# Reading a minibinder's interface with lytic murein transglycosylase

Our starting design is a 65-residue minibinder whose three helices lie against a helical surface of lytic murein transglycosylase from Enterobacteriaceae. Every structure and binding effect here is computed, not measured in a laboratory.

Target: MTGKSQPNACDKLFSVWRASGKQDPLAYLERIRLAMKAGNTGLVTVLAGQMPAEYQTIASAIITLANDPNNVLSFAWATGATDFTRQMAAVAFASVARQDAENARLMIPSLVQAQKLNEEQTQALRDIVAWRLMGNDVTRCAGEMAR

Starting binder: MSEEEQVELALKIIKKKIEKLNFSPTVRKRVKRLRDRFKNRKDKLEYYIDFIGNKLDDEFEAFFA

Predicted complex (target, then binder):
């Protein structure tokens, strides 16, 4: 991993979050990301609902995305393009790719545009899809030959 | 077709896909290492494809942090 993985220093919402007395926003957002990766939509709902009041619009979007990762493009175009929204989109995109790699492949240009992804991030999406496409071909071929 | 023959076919597919799919150089190296690892684990090919795919997802999601 290159560079800093923190939300950018210009995110004024973290200042509001710290002033609210809630736990560290970076650690809290990481918990949401991990819960979403694990498919624990109940935990995502609880954690997002407990975010400070200023975050409740994005919290609702996160919950919707967790319940159906196929909404990742809608999420990406409806939200701002921040480090956090990119993280959530990436988690959802990997889930789409696991379920339907060709659908995920078709999403890449729009997702790159909506979230202003750099080339490293764009190639990461391509790698995710390529791995799943390879795996699908291996699984299909092995199953067909077994019969 | 035996499990050995299925694994050998899968390894040929992986080798061919290394050349055709749009992998970054870093991930292409990992696909090659995956291929070598599967030579010794014929009975768990599909498990390892999914397992390593999930680990790669974890690594790539960090690029968005």
């Amino acid at each position: 991993m290159t560079g800093k993985s923190q939300p950018n220093a210009c995110d004024k919402l973290f200042s509001v979050w710290r002033a609210s007395g809630k736990q560290d926003p970076l650690a809290y957002l990481e918990r949401i990301r991990l819960a979403m990766k694990a498919g624990n939509t109940g935990l995502v709902t609880v954690l997002a609902g407990q975010m400070p009041a200023e975050y409740q619009t994005i919290a609702s979007a996160i919950i919707t995305l967790a319940n159906d990762p196929n909404n990742v493009l809608s999420f990406a175009w409806a939200t701002g393009a921040t480090d956090f929204t990119r993280q959530m989109a990436a988690v959802a995109f990997a889930s789409v790719a696991r379920q339907d790699a060709e659908n995920a492949r078709l999403m890449i240009p729009s997702l790159v545009q909506a979230q202003k992804l750099n080339e490293e991030q764009t190639q990461a999406l391509r790698d995710i899809v390529a791995w799943r496409l390879m795996g699908n071909d291996v699984t299909r071929c092995a199953g067909e030959m077994a019969r | 077709m035996s499990e050995e023959e299925q694994v050998e076919l899968a390894l040929k597919i992986i080798k061919k896909k290394i050349e055709k799919l749009n992998f970054s150089p870093t991930v292409r190296k990992r696909v090659k290492r995956l291929r070598d690892r599967f030579k010794n684990r014929k009975d768990k090919l599909e498990y390892y494809i999914d397992f390593i795919g999930n680990k790669l997802d974890d690594e790539f999601e960090a690029f968005f942090a």

The binder's first helix meets target Met134, Asp137 and Val138, and the following loop reaches target Asp127 and Ala130. Helices 2 and 3 flank target Trp131, and helix 3 continues past target Arg132 toward Lys37 and Gln121.

Each trial modifies the best design so far, the template, and is compared with it. Substituted residues always belong to the binder, and the partners they touch to the target.

## Along helices 3 and 1

Gly53 makes a backbone hydrogen bond to Arg132, and Glu61 forms salt bridges with Arg33 and Lys37. Is binding preserved, improved or reduced following Gly53 to Met and Glu61 to Met?

Reduced, the prediction says. Met53 rests against Trp131 and Arg132, and Met61 against Ala90 and Val91, but the salt bridges vanish. Losing those charge pairs may outweigh the packing.

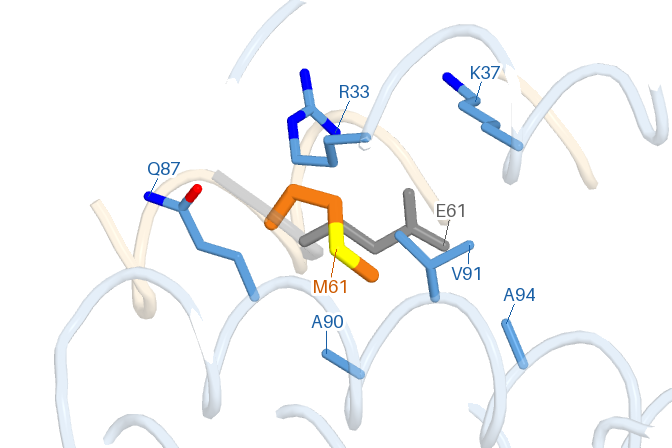
Glu61 to Met near target Arg33, Lys37 and Ala90, with the old side chain gray, the new one orange and target residues blue. Throughout, dashed lines are the polar contacts of just the one model drawn; the text follows the consensus of the predictions, so the two can differ.

Ile13 touches Val138 and Cys141, while Phe63 lies against Glu120 and Ala124. What are Ile13 to Lys and Phe63 to Ile likely to do?

Likely nothing: predicted binding is about the same, and the template stays. Lys13 finds no steady partner, and Ile63 meets Glu120 and Gln121. Neither original side chain seems essential.

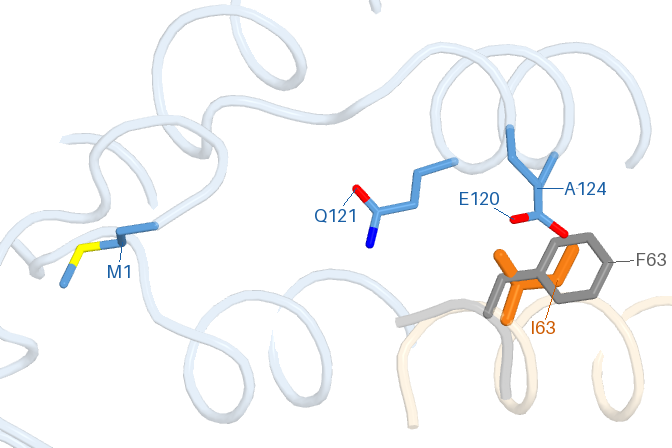
Phe63 to Ile beside target Glu120, Gln121 and Ala124.

Ile49 contacts Gly135 and Val138 and makes a backbone hydrogen bond to Trp131, which Leu56 also touches. How does predicted affinity change with Ile49 to Phe and Leu56 to Met?

It rises, and both substitutions enter the template. Phe49 now packs against Trp131, while Met56 spans Trp131 and Asp127. Together they may enclose the tryptophan more snugly.

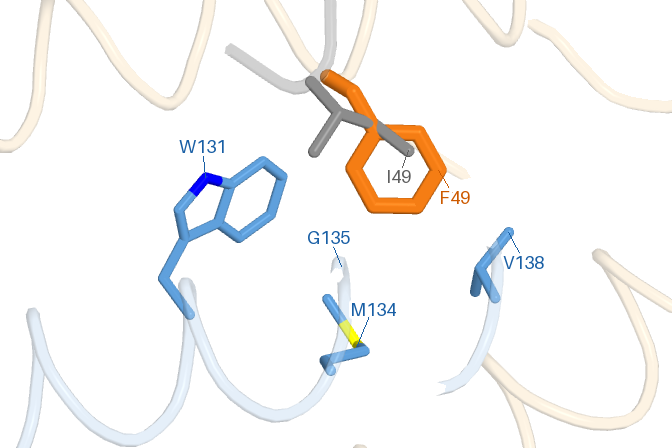
Ile49 to Phe among target Trp131, Met134, Gly135 and Val138.

Lys17 touches Met134 and forms a salt bridge with Asp137, and Met56 covers Asp127 and Trp131. Do Lys17 to Glu and Met56 to Phe preserve, improve or reduce binding?

They reduce predicted binding. Glu17 puts a negative charge beside Asp137, and Phe56 keeps only Trp131. Repulsion is a plausible cause, though the lost contact could matter too.

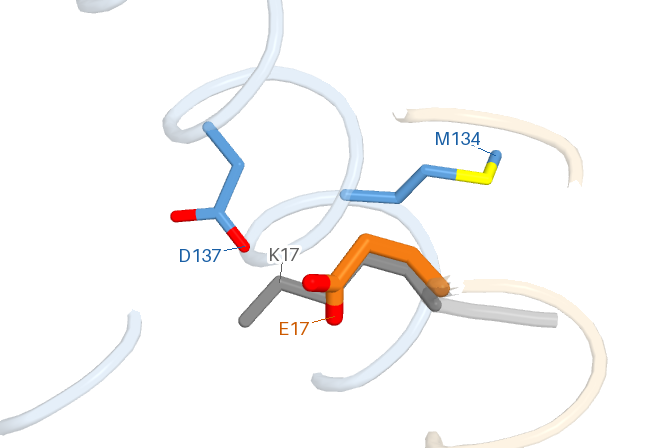
Lys17 to Glu beside target Met134 and Asp137.

Ile18 has no steady partner, whereas Phe64 nestles among Arg86, Gln87, Ala90, Leu117 and Gln121. What should we expect from Ile18 to Phe and Phe64 to Tyr?

Little change is predicted, so neither is kept. Phe18 reaches Met134, and Tyr64 exchanges its Leu117 contact for a hydrogen bond to the Gln121 backbone. Gains and losses may cancel.

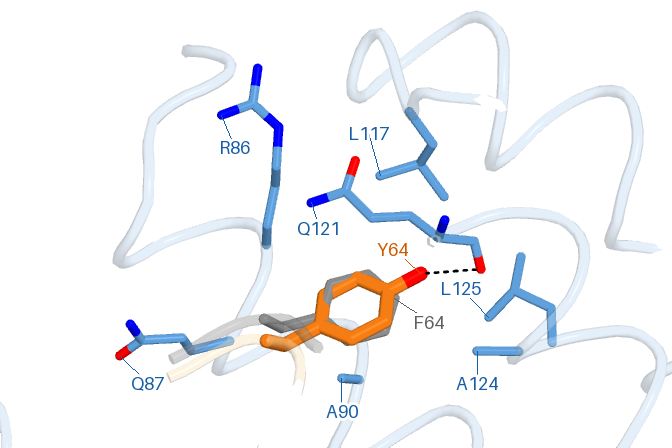
Phe64 to Tyr among target Arg86, Gln87, Leu117 and Gln121.

## The loop and the surroundings of target Trp131

Ala10 grazes Val138; Ile13 meets Asp137, Val138 and Cys141; Leu21 covers Ala130, Leu133 and Met134; and Asn22 makes a backbone hydrogen bond to Gln123. Where does predicted affinity go with Ala10 to Gly, Ile13 to Leu, Leu21 to Ile and Asn22 to Ser?

It falls. None of the new residues holds a steady contact. Even conservative substitutions can apparently loosen a fit, although we cannot single one out.

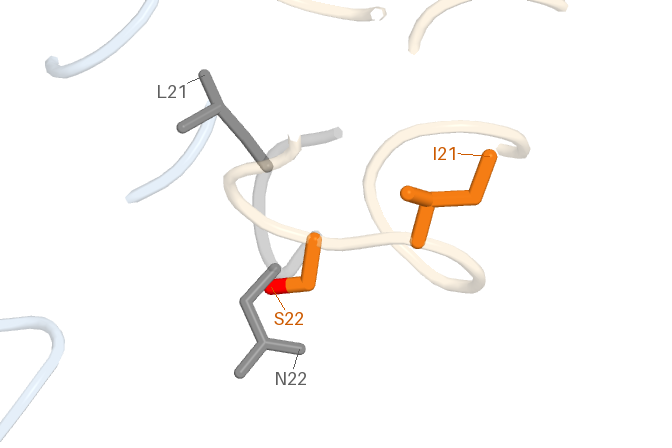
Asn22 to Ser and Leu21 to Ile, with the old binder laid onto the new pose and no target residue near enough to draw.

Ser24 touches Gln123 and hydrogen-bonds to Asp127 through both backbone and side chain. Phe49 lies against Trp131, Gly135 and Val138. Is binding preserved, improved or reduced after Ser24 to Asn and Phe49 to His?

It is predicted to be reduced. His49 gains hydrogen bonds to Trp131 and Gly135 but leaves Val138, while Asn24 loses the backbone bond and Gln123. New polar contacts may not repay the cost of shedding water.

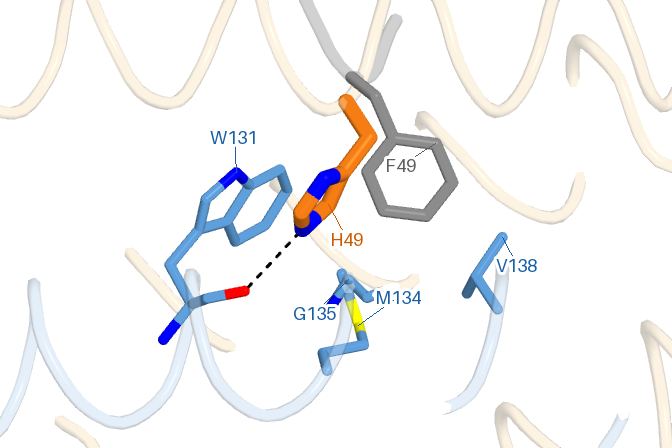
Phe49 to His among target Trp131, Met134, Gly135 and Val138.

Ile18 still lacks a steady partner, and Gly53 only brushes Trp131 and Arg132. What are Ile18 to Trp and Gly53 to Asp likely to do?

Likely diminish binding greatly, according to the prediction. The binder cannot be placed reliably, so there are no contacts to explain why.

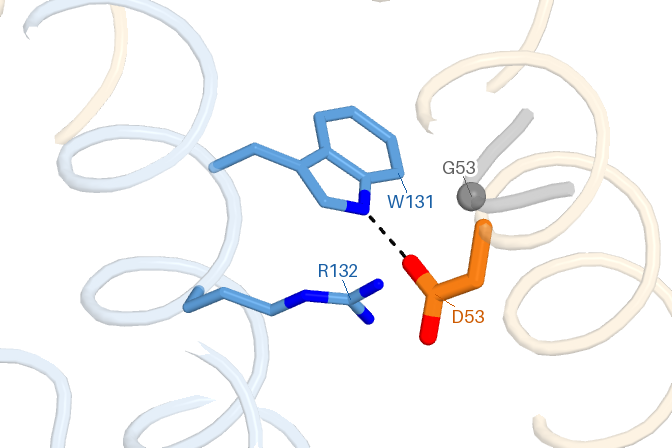
Gly53 to Asp near target Trp131 and Arg132.

Leu45 makes no lasting contact in this template, and Gly53 still skims Trp131 and Arg132. How does predicted affinity respond to Leu45 to Phe and Gly53 to Gln?

It rises, and we carry both forward. Phe45 reaches Val138, while Gln53 leans on Trp131 and hydrogen-bonds to Arg132. A long, neutral, polar side chain may suit position 53, but Met, Asp and Gln each came with a different companion substitution.

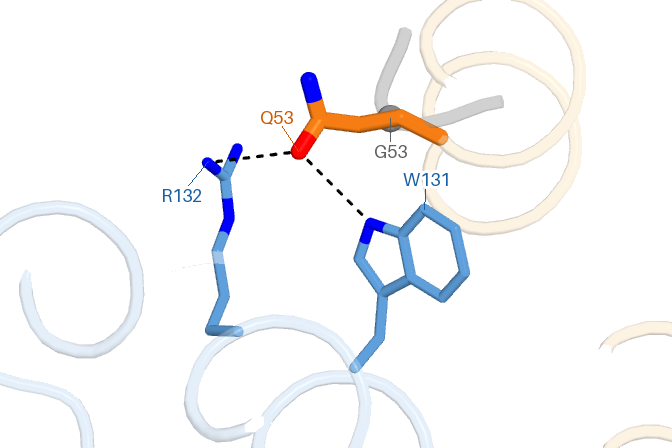
Gly53 to Gln near target Trp131 and Arg132.

Glu3 has no steady partner, and Leu21 sits on Ala130, Leu133 and Met134. Do Glu3 to Leu and Leu21 to His preserve, improve or reduce binding?

They sharply reduce predicted binding. Leu3 stays unengaged, His21 shifts toward Arg126 and hydrogen-bonds to Asp127, and binder Ser24 loses a hydrogen bond to that aspartate. Histidine probably pulls the loop off its hydrophobic seat.

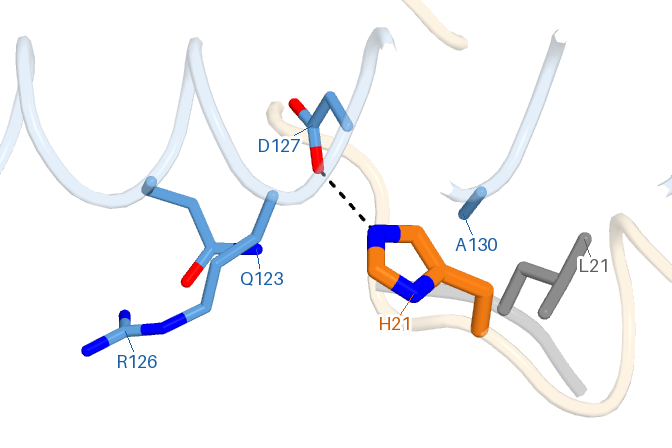
Leu21 to His near target Arg126, Asp127 and Ala130, with the old binder laid onto the new pose.

## The helix 3 tip and the helix 1 face

Phe23 rests on Ala130 and Trp131, and Phe63 on Glu120 and Ala124. What is the likely effect of Phe23 to Glu and Phe63 to Arg?

Predicted binding is greatly diminished, and no dependable pose emerges. Since position 63 tolerates Ile, we might suspect the charge at position 23, but Arg63 could also contribute.

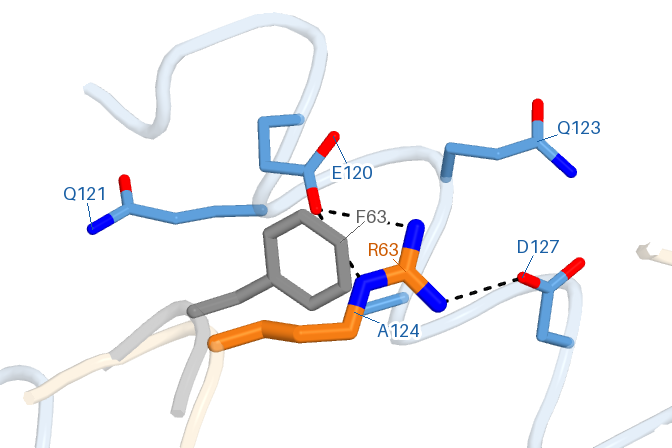
Phe63 to Arg near target Glu120, Gln121 and Ala124.

Ile14 contacts Met134 and Val138, and Lys17 pairs with Asp137. What happens to predicted affinity with Ile14 to Thr and Lys17 to Val?

It falls steeply. The replacements only graze those partners, and the salt bridge disappears. Both side chains seem too short for this surface.

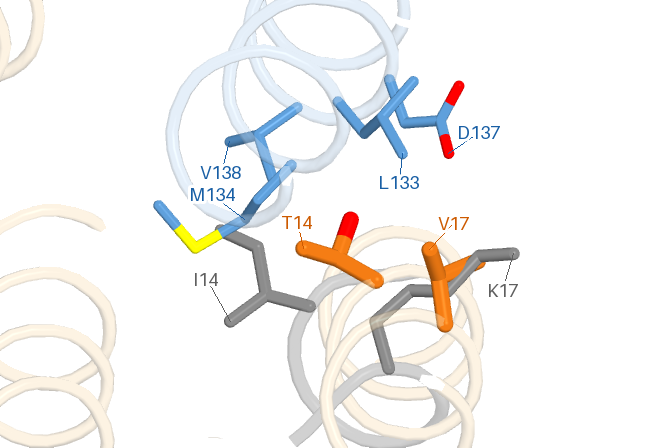
Lys17 to Val and Ile14 to Thr near target Met134, Asp137 and Val138, with the old binder laid onto the new pose.

Ile14 meets Met134 and Val138, Asn22 brushes the surface around Gln123, Glu61 pairs with Arg33 and Lys37, and Phe64 fills the pocket by Leu117. Is binding preserved, improved or reduced following Ile14 to Tyr, Asn22 to Glu, Glu61 to Trp and Phe64 to Tyr?

Greatly reduced in the prediction, with no trustworthy pose to inspect. Added bulk or lost charge pairing might be responsible; Tyr64, tolerated earlier, is a weaker suspect.

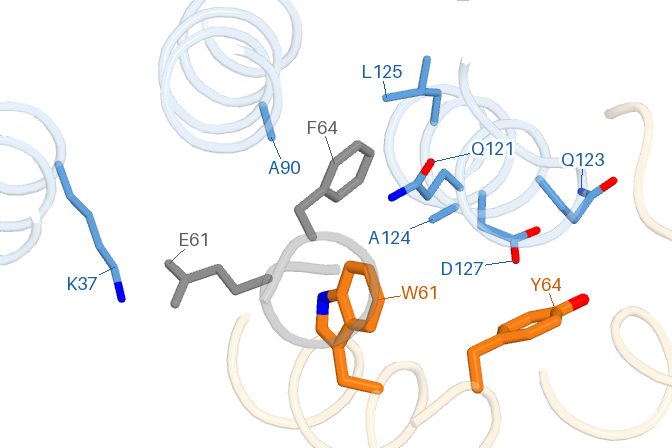
Phe64 to Tyr and Glu61 to Trp near target Lys37, Ala90 and Gln121, with the variant laid onto the earlier design's pose.

Ile13 touches Asp137, Val138 and Cys141, while Arg35, Glu46 and Asp50 have no steady partners. What are Ile13 to Arg, Arg35 to Ile, Glu46 to Asn and Asp50 to Glu likely to do?

They are predicted to enhance binding, and all four join the template. Arg13 sits near the like-charged Arg140, and the others remain unengaged. Elsewhere, binder Ile18 gains target Met134 while binder Leu9 loses its contacts. These changes do not clearly explain the gain.

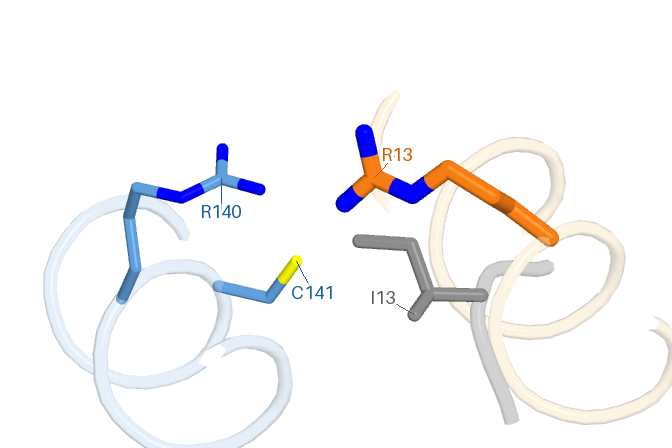
Ile13 to Arg near target Arg140 and Cys141, with the old binder laid onto the new pose.

## Around target Ala130 and Ile128

Phe23 lies against Ala130 and Trp131, and Arg30 has no steady contact. How does predicted affinity change with Phe23 to Ile and Arg30 to Lys?

It drops sharply. Lys30 reaches Trp131, but Ile23 loses it and merely skims Gln123, Asp127 and Ala130. Alongside the Glu23 trial, this suggests that the aromatic ring matters.

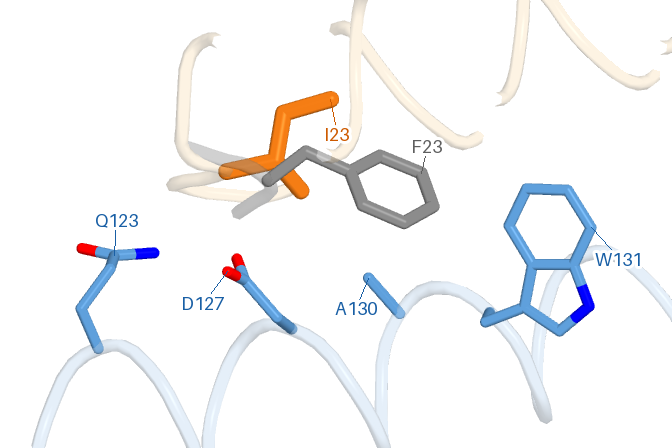
Phe23 to Ile near target Gln123, Asp127, Ala130 and Trp131.

Asp57 forms a salt bridge with Arg132, and Phe60 sits among Ala90, Ala94, Ala124, Leu125 and Ile128. Do Asp57 to Ala and Phe60 to Gly preserve, improve or reduce binding?

Predicted binding is much reduced. Both positions keep only glancing contacts, and binder Gln53 loses its hydrogen bonds to the target. An emptied pocket, a missing charge pair and glycine's tendency to loosen helices could all contribute.

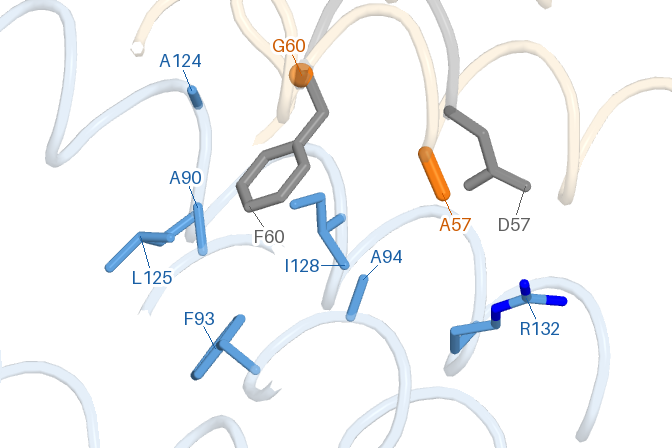
Phe60 to Gly and Asp57 to Ala near target Ala94, Leu125, Ile128 and Arg132.

## The whole interface

The best design combines Ile13 to Arg, Arg35 to Ile, Leu45 to Phe, Glu46 to Asn, Ile49 to Phe, Asp50 to Glu, Gly53 to Gln and Leu56 to Met. Its predicted binding is far better than the starting design's, and its interface is modelled with confidence.

Final binder: MSEEEQVELALKRIKKKIEKLNFSPTVRKRVKRLIDRFKNRKDKFNYYFEFIQNKMDDEFEAFFA

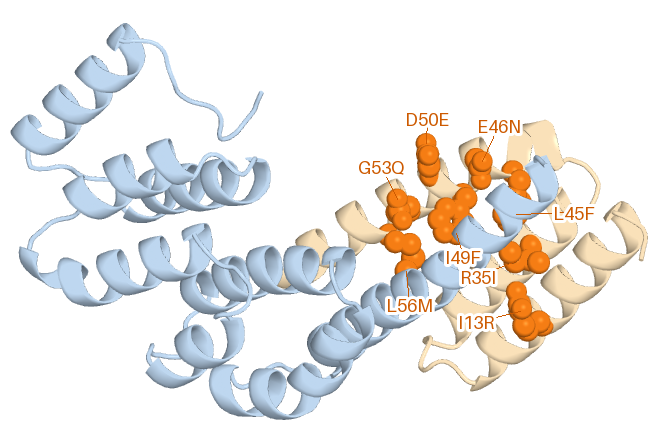
The final complex, with the target pale blue, the binder pale orange and side chains that differ from the start as orange spheres.

So what does this target want? The predictions favor hydrophobic cover around its Trp131, supplied by binder Phe23, Phe49 and Met56, with Gln53 adding hydrogen bonds. They favor binder Ile14, Leu21 and Phe45 along the target's Ala130 to Val138 stretch, and large rings at binder positions 60 and 64. The preferred polar pairs join binder Lys17, Ser24, Asp57 and Glu61 to target Asp137, Asp127, Arg132 and Lys37, respectively.

Binder positions 13 and 63 appear more forgiving. Because substitutions always come in groups here, each preference is an inference, but the predictions argue against shrinking the hydrophobic anchors, putting polar side chains at binder positions 21, 23 or 49, or facing target Asp137 with another acid.